# Side-chain substitutions in a minibinder against a DUF1934 protein

The site on this DUF1934 domain-containing protein from Bacillaceae posed a mixed chemical problem. Its strands presented aliphatic and aromatic side chains interspersed with polar ones, and its loops carried both kinds. A binder had to cover nonpolar surface while leaving the polar groups in reach of water or a hydrogen-bonding partner.

Target sequence: MRKHVEGEKIPINISFRSEIHHEGEKEVISFQTEGHYYIKGNQMFIVFTEEQPSVGTVNVIYKLSDQEAWVSRAGAIKMRQTYRLGEQTAGIYENELGTFQLTIETNKMTLMKDDINKRGSFQMEYELTVHGQSAGTYFITLHYEEVSSI

Starting 91-residue minibinder: NAGVTLEEFVNILSVLGAKEEYIRELYYFLVDTAGATGEQIRNMIKAILDLDPKEIVKLINELGLSDDEKEELKEILRNVMAPKLMRTIIH

Predicted complex (target, then binder):
């Protein structure tokens, strides 16, 4: 069994999928990208970029620990979201119109690391409310696989 | 071209998934407080449906509002746009 090296950046390929349900409608967003992860203490940091067609390049950080995730988006958008399994938490989105206050209720969260096969996945299901209005139920999956050396 | 009625405004913006009360509040603000022309209202509708906050702020600045009125309009717009905007940009 391999042990992680504290703070070492490990290159990965990422497959991301989000399914969003709102008012009986479903939307799916998926992409593949490259990034890296590192371990600091008992937290796993996954870092990548996302190209959103309407807004541009977004720099994303997932900070993962036991039953908690913190997600930061910066660049073309500015947003921070905290997710705690079984809890209602807060998030922030900012744009030219000001600050949007998010309320997040996380119903499922699973981090599966397979250090032997050099891959893993993070999954969560959450409900998002903004200013007392539902913004949907989100089912997300992030799969990662370490980049092979040749 | 003729002005935009409240019913037309609400119907067009209903796709955003916001509470109708916020959409009605936006209309009354544009018509009654801002004195927006029909053209200004149509331009605002387009910018909202495009989810373009930069264009929206530009249009706000063209309405001749005080700073306090601009902040009030921005708050109304955040409420109107929030559900759709979040679904579009959050993954």
């Amino acid at each position: 069994m391999r042990k992680h090296v504290e703070g070492e950046k490990i290159p990965i390929n990422i497959s991301f999928r989000s399914e969003i349900h709102h008012e009986g409608e479903k939307e799916v967003i998926s992409f593949q990208t490259e990034g890296h992860y590192y371990i600091k203490g008992n937290q796993m940091f996954i870092v990548f970029t996302e190209e959103q067609p309407s807004v541009g390049t977004v720099n994303v950080i997932y900070k993962l620990s036991d039953q908690e995730a913190w997600v930061s988006r910066a660049g073309a958008i500015k947003m921070r979201q905290t997710y705690r399994l079984g809890e209602q938490t807060a998030g922030i989105y900012e744009n030219e119109l000001g600050t949007f206050q998010l309320t997040i209720e996380t119903n499922k969260m699973t981090l599966m690391k397979d250090d032997i096969n050099k891959r893993g996945s993070f999954q969560m299901e959450y409900e998002l409310t903004v200013h007392g209005q539902s913004a949907g139920t989100y089912f997300i999956t992030l799969h990662y696989e370490e980049v092979s050396s040749i | 071209n003729a002005g935009v009625t409240l019913e037309e405004f609400v119907n067009i913006l209903s796709v955003l998934g916001a509470k109708e009360e916020y959409i009605r509040e936006l209309y009354y603000f544009l018509v009654d407080t801002a004195g927006a022309t029909g053209e200004q209202i149509r331009n605002m509708i387009k910018a909202i449906l495009d989810l373009d906050p930069k264009e929206i702020v530009k249009l706000i600045n063209e309405l001749g509002l005080s700073d306090d009125e601009k902040e009030e309009l921005k708050e109304i717009l955040r409420n109107v746009m929030a559900p759709k905007l979040m679904r579009t940009i959050i993954h």

All structures and effects on binding were computed, not measured. Each mutant was made from the best design so far and compared with it.

## The Leu97 loop and the hydrophobic strands

Taken alone, the M81E mutant was predicted to bind about as tightly as the starting design. Binder Met81, in helix 5, had rested against target Leu97, which glutamate only grazed. That contact appeared dispensable, but the mutation offered no gain and was not kept.

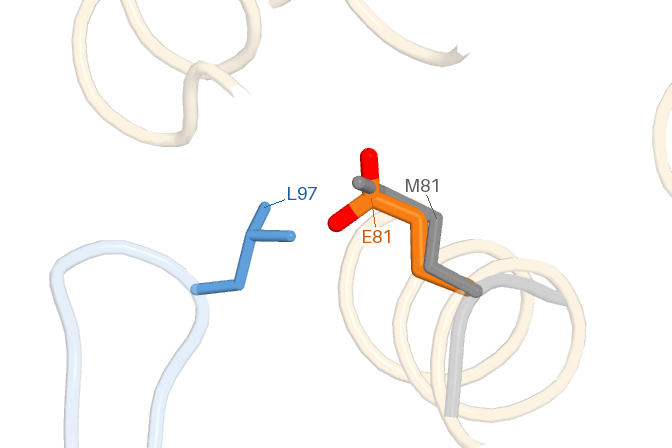
M81E beside target Leu97, with the old side chain gray, the new one orange and the target blue. Throughout, dashed lines are the polar contacts of just the one model drawn; the text goes by what most predictions agree on, which may be fewer bonds.

The I90M mutant engaged the target as strongly as the starting design did in the model, and was set aside. In the binder's terminal loop, methionine kept the contacts of Ile90 with target Met79, Gln81 and Tyr138 and also reached Leu102, Tyr126 and Leu128. Wider nonpolar coverage was apparently not enough to help here.

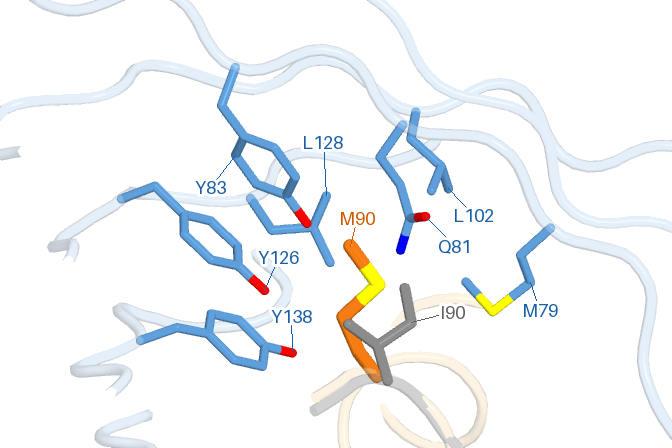
I90M with target Met79, Gln81, Leu102, Tyr126, Leu128 and Tyr138.

V57H gave no predicted change in binding and was dropped. Both side chains, in binder helix 4, lay against target Glu96. Among shifts elsewhere, binder Lys84 gained a salt bridge to target Glu27, while binder Asn79 lost its hydrogen bond to target His131.

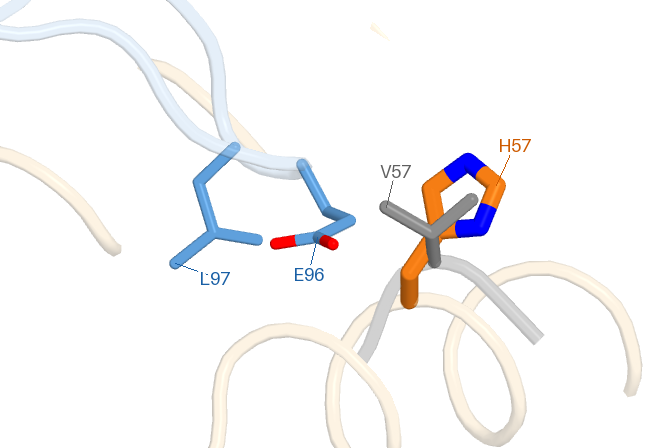
V57H with target Glu96 and Leu97.

In this binder, I56E did not alter computed binding, and Ile56 stayed. Glutamate at this helix 4 position still met target Leu97, perhaps because its methylene groups could stand in for part of the isoleucine.

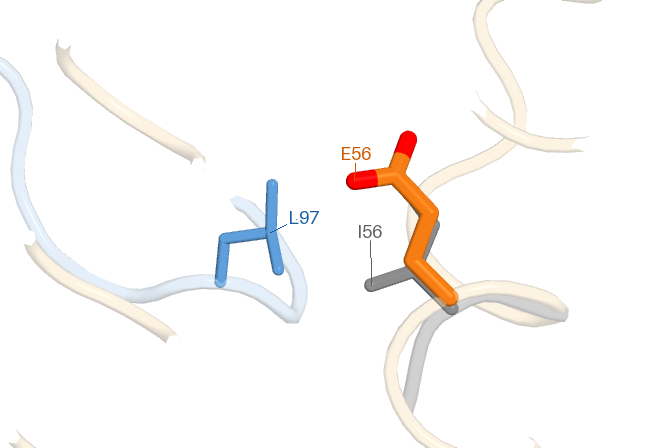
I56E with target Leu97.

On its own, I60S was expected to leave affinity about where it was, and it was not adopted. Binder Ile60, in helix 4, had only brushed target Leu97, and serine made no lasting contact. There was probably little direct interaction to lose.

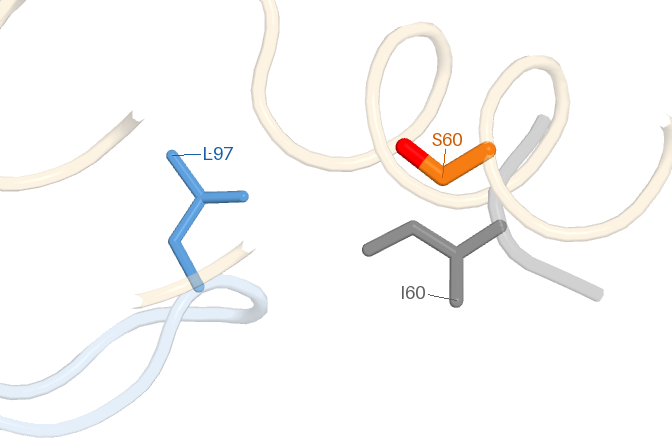
I60S with target Leu97.

The M86L mutant was modelled as engaging the target as strongly as the starting design, so Met86 remained. In binder helix 5, leucine kept contact with target Tyr93, Leu102 and Val130, gave up Phe100 and Leu128, and added Ala135. This hydrophobic patch seemed to accept either aliphatic side chain.

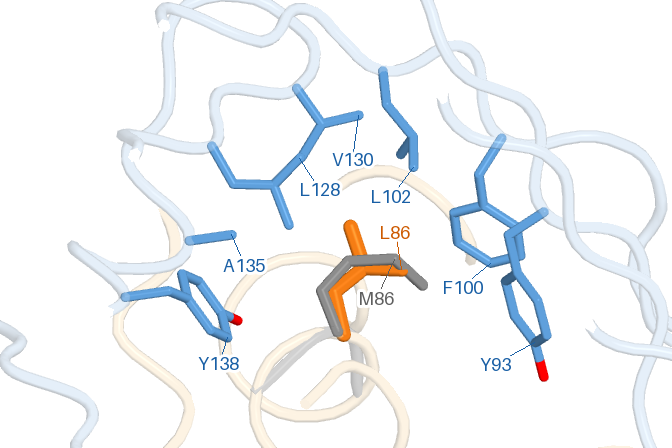
M86L with target Tyr93, Phe100, Leu102, Leu128, Val130 and Ala135.

L77V made no difference to predicted binding and was not retained. The shorter valine in binder helix 5 nearly lost touch with target Leu97. Binder Val57 and Lys74 came into contact with that leucine, which may have compensated.

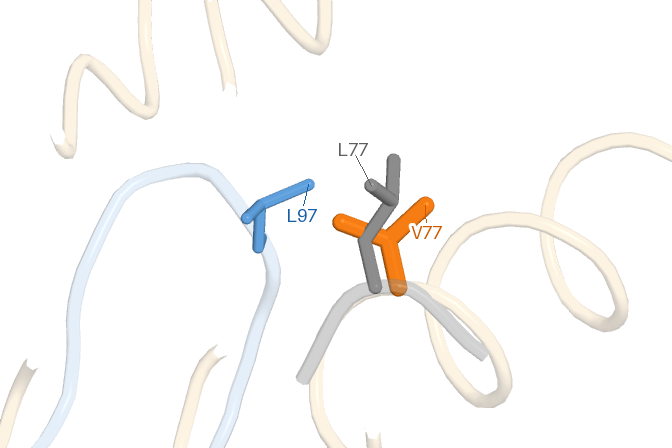
L77V with target Leu97.

In this binder, P53Q left computed binding essentially unchanged and was discarded. Pro53, in binder helix 4, had lain against target Asn95 and Leu97. Glutamine hydrogen-bonded to Asn95 but left Leu97, and binder Lys54 parted from target Glu96, suggesting an even trade.

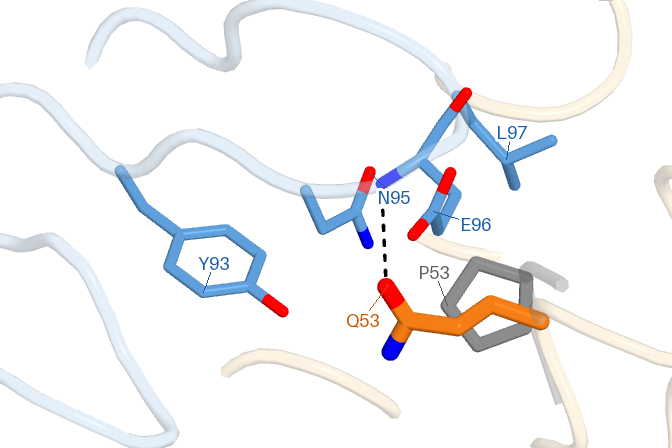
P53Q with target Asn95, Glu96 and Leu97.

## The strands around the binder's C-terminal end and the His131 loop

Taken alone, the I89Y mutant was predicted to bind more tightly than the starting design. Ile89, at the end of binder helix 5, had contacted target Met79 and Tyr93 and made a backbone hydrogen bond to Gln52. Tyrosine instead lay against target Val55 and Ile77, so its longer aromatic side chain probably helped by reaching a different nonpolar patch. I89Y was carried forward.

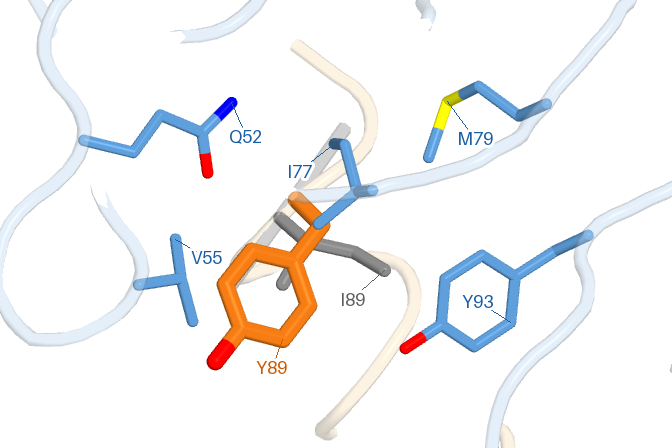
I89Y with target Gln52, Val55, Ile77, Met79 and Tyr93.

The R87L mutant engaged the target less strongly in the model than the best design so far, and was rejected. Arg87, in binder helix 5, had contacted target Ile20, His22 and Ala135 and hydrogen-bonded to His22. Leucine met only target Ile29, and binder Met86 lost target Val130. Leaving the surface around His22 may have been the cost.

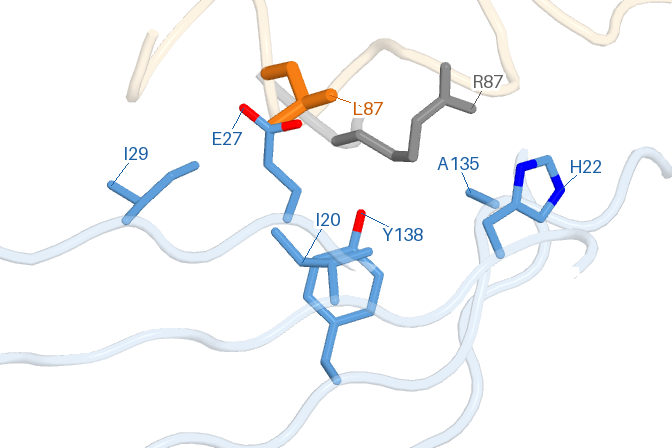
R87L with target Ile20, His22, Ile29 and Ala135.

N79L brought no expected change in binding and was not kept. In binder helix 5, leucine replaced the hydrogen bond from Asn79 to target His131 with a packing contact. The backbone hydrogen bond to target Gln133, which required no polar side chain, survived.

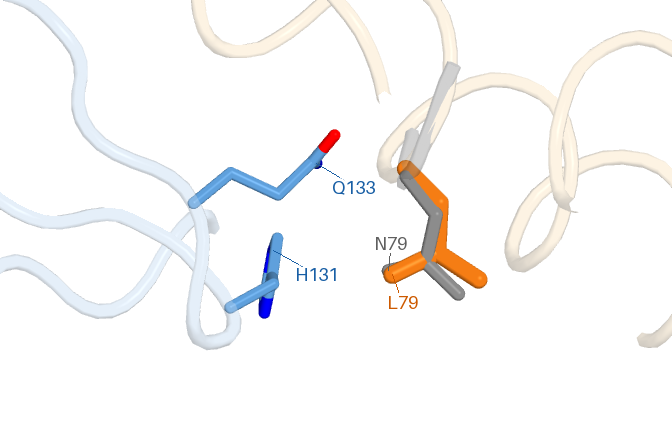
N79L with target His131 and Gln133.

In this binder, Y22V did not alter predicted binding, so Tyr22 stayed. The tyrosine, in binder helix 2, had leaned on target Gln133, which valine scarcely reached. New contacts elsewhere, including binder Asn79 against target His131, may have offset the loss.

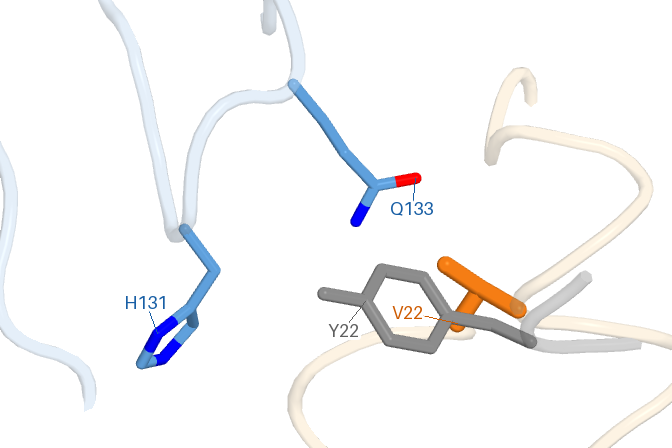
Y22V with target His131 and Gln133.

By itself, Y89L was expected to loosen binding relative to the best design so far, and Tyr89 was retained. Leucine abandoned target Val55 and Ile77 and behaved as isoleucine had, contacting Met79 and Tyr93 with a backbone hydrogen bond to Gln52. The agreement between these aliphatic residues supported the inference that tyrosine's reach mattered.

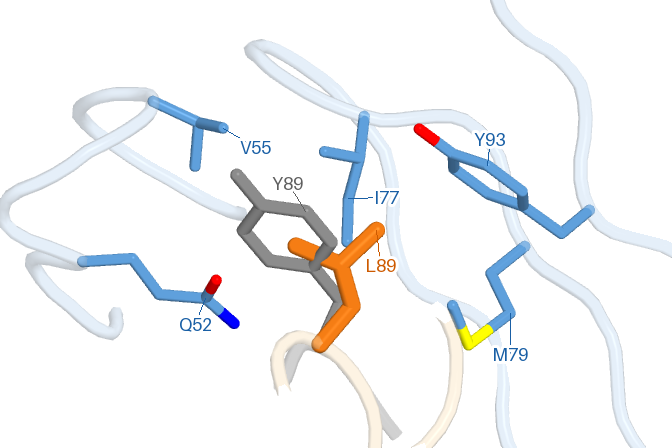
Y89L with target Gln52, Val55, Ile77, Met79 and Tyr93.

The I90N mutant was computed to engage the target more strongly than the best design so far. Binder Ile90 had contacted target Met79, Gln81 and Leu128, whereas asparagine lay against Met79 and Tyr93 and hydrogen-bonded to Gln81. An amide plausibly suited that glutamine better than either isoleucine or methionine had. Other gains may have contributed, including a hydrogen bond from binder Tyr22 to the backbone of target His131 and contact between binder Tyr89 and target Tyr93. I90N was carried forward alongside I89Y.

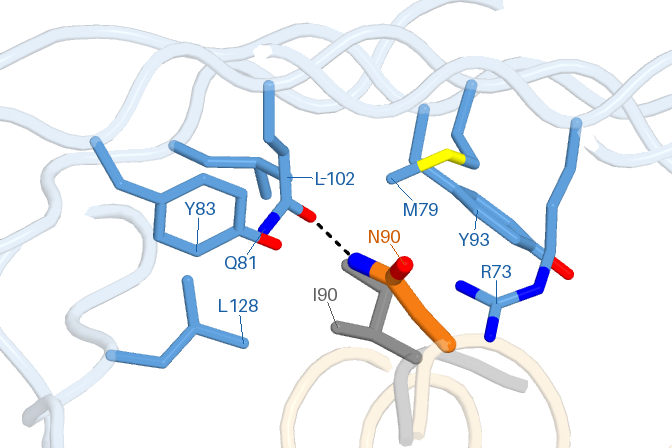
I90N with target Met79, Gln81, Tyr93 and Leu128.

## The surfaces facing helix 5, from Phe100 to His22

R78K produced no change in modelled binding and was not adopted. Arg78, in binder helix 5, had run along target Leu97, Gly98 and Phe100 and hydrogen-bonded to the Leu97 backbone. Lysine, also long and positively charged, kept Leu97 and Phe100 and bonded to the backbone of target Thr99 instead.

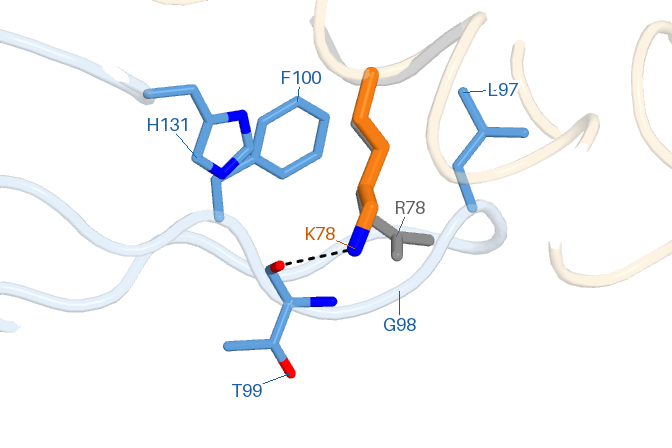
R78K with target Leu97, Gly98, Thr99 and Phe100.

In this binder, M86F reduced predicted binding and was rejected. Phenylalanine reached target Met79, Tyr126 and Tyr138 but gave up Phe100, Val130 and Ala135. Binder Tyr22, Leu77 and Asn79 also lost contacts with the target's loops. Since leucine had been tolerated, the bulky, rigid ring may have changed how the helix sat.

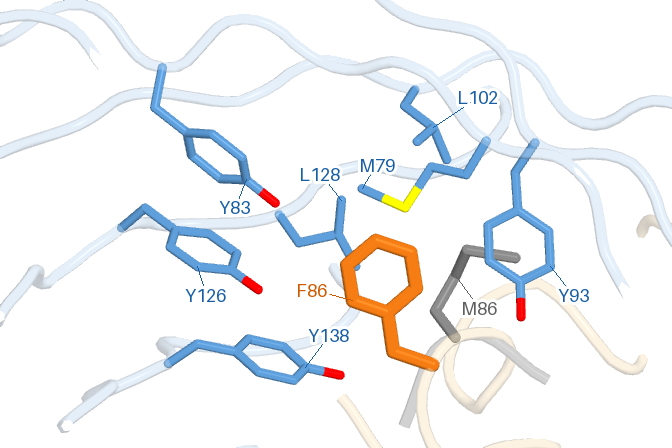
M86F with target Met79, Tyr93, Leu102, Tyr126, Leu128 and Tyr138.

Taken alone, the R78H mutant was predicted to bind less tightly than the best design so far, and Arg78 stayed. Histidine preserved arginine's contacts, so these did not explain the result. Elsewhere, binder Leu77, Met86 and Arg87 lost packing with target Leu97, Phe100 and His22, respectively. A side chain shorter than arginine or lysine may have shifted the helix.

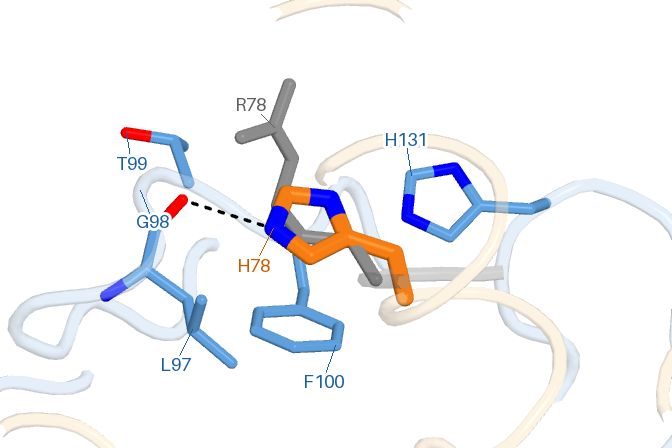
R78H with target Leu97, Gly98 and Phe100.

The R87V mutant engaged the target in the model as strongly as the best design so far, and was not kept. Valine lost the contact with target Ile20 and the hydrogen bond to His22, but still touched His22, unlike leucine earlier. Binder Asn90 also gained a hydrogen bond to target Arg73. Contact with His22 may therefore have mattered more than bonding to it, although valine and leucine were tried in different backgrounds.

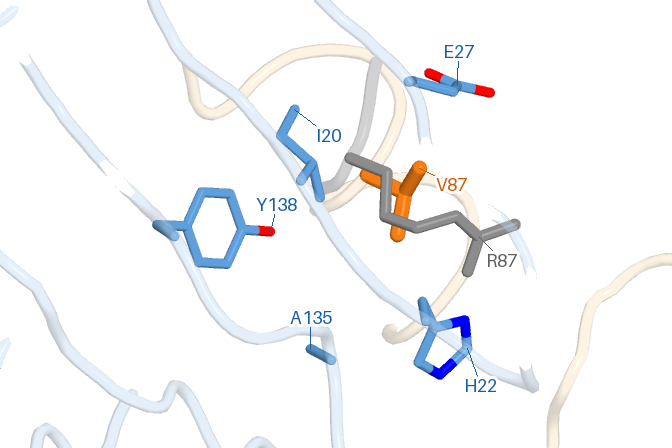
R87V with target Ile20, His22 and Ala135.

## The interface as a whole

The best design overall was I89Y+I90N, which had a confidently modelled interface and was predicted to bind better than the starting design.

Final sequence: NAGVTLEEFVNILSVLGAKEEYIRELYYFLVDTAGATGEQIRNMIKAILDLDPKEIVKLINELGLSDDEKEELKEILRNVMAPKLMRTYNH

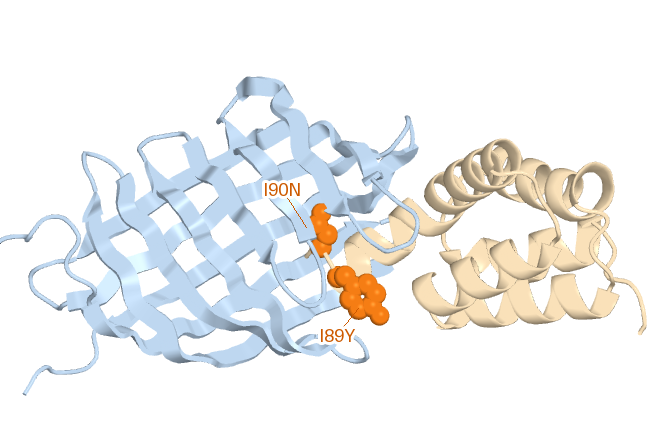
The final complex, with the target pale blue, the binder pale orange and the I89Y+I90N side chains as orange spheres.

Binder helix 5 and the terminal loop carried most of the modelled interface. The predictions favored tyrosine at binder position 89, reaching target Val55 and Ile77, and asparagine at 90, hydrogen-bonded to target Gln81. They also favored methionine or leucine at 86 on the hydrophobic strands, a long basic side chain at 78 beside the Leu97 loop, and a residue at 87 that stayed on target His22, as arginine and valine did. Binder Ala82, Pro83, Leu85 and His91 also contacted the target but were not varied.

The choices to avoid, by prediction, were phenylalanine at 86, histidine at 78, leucine at 87, and leucine or isoleucine at 89. The single mutations tried at binder positions 22, 53, 56, 57, 60, 77, 79 and 81 were tolerated without predicted benefit. Overall, the predictions favored matching each side chain's reach and polarity to its local patch over simply adding hydrophobic contact.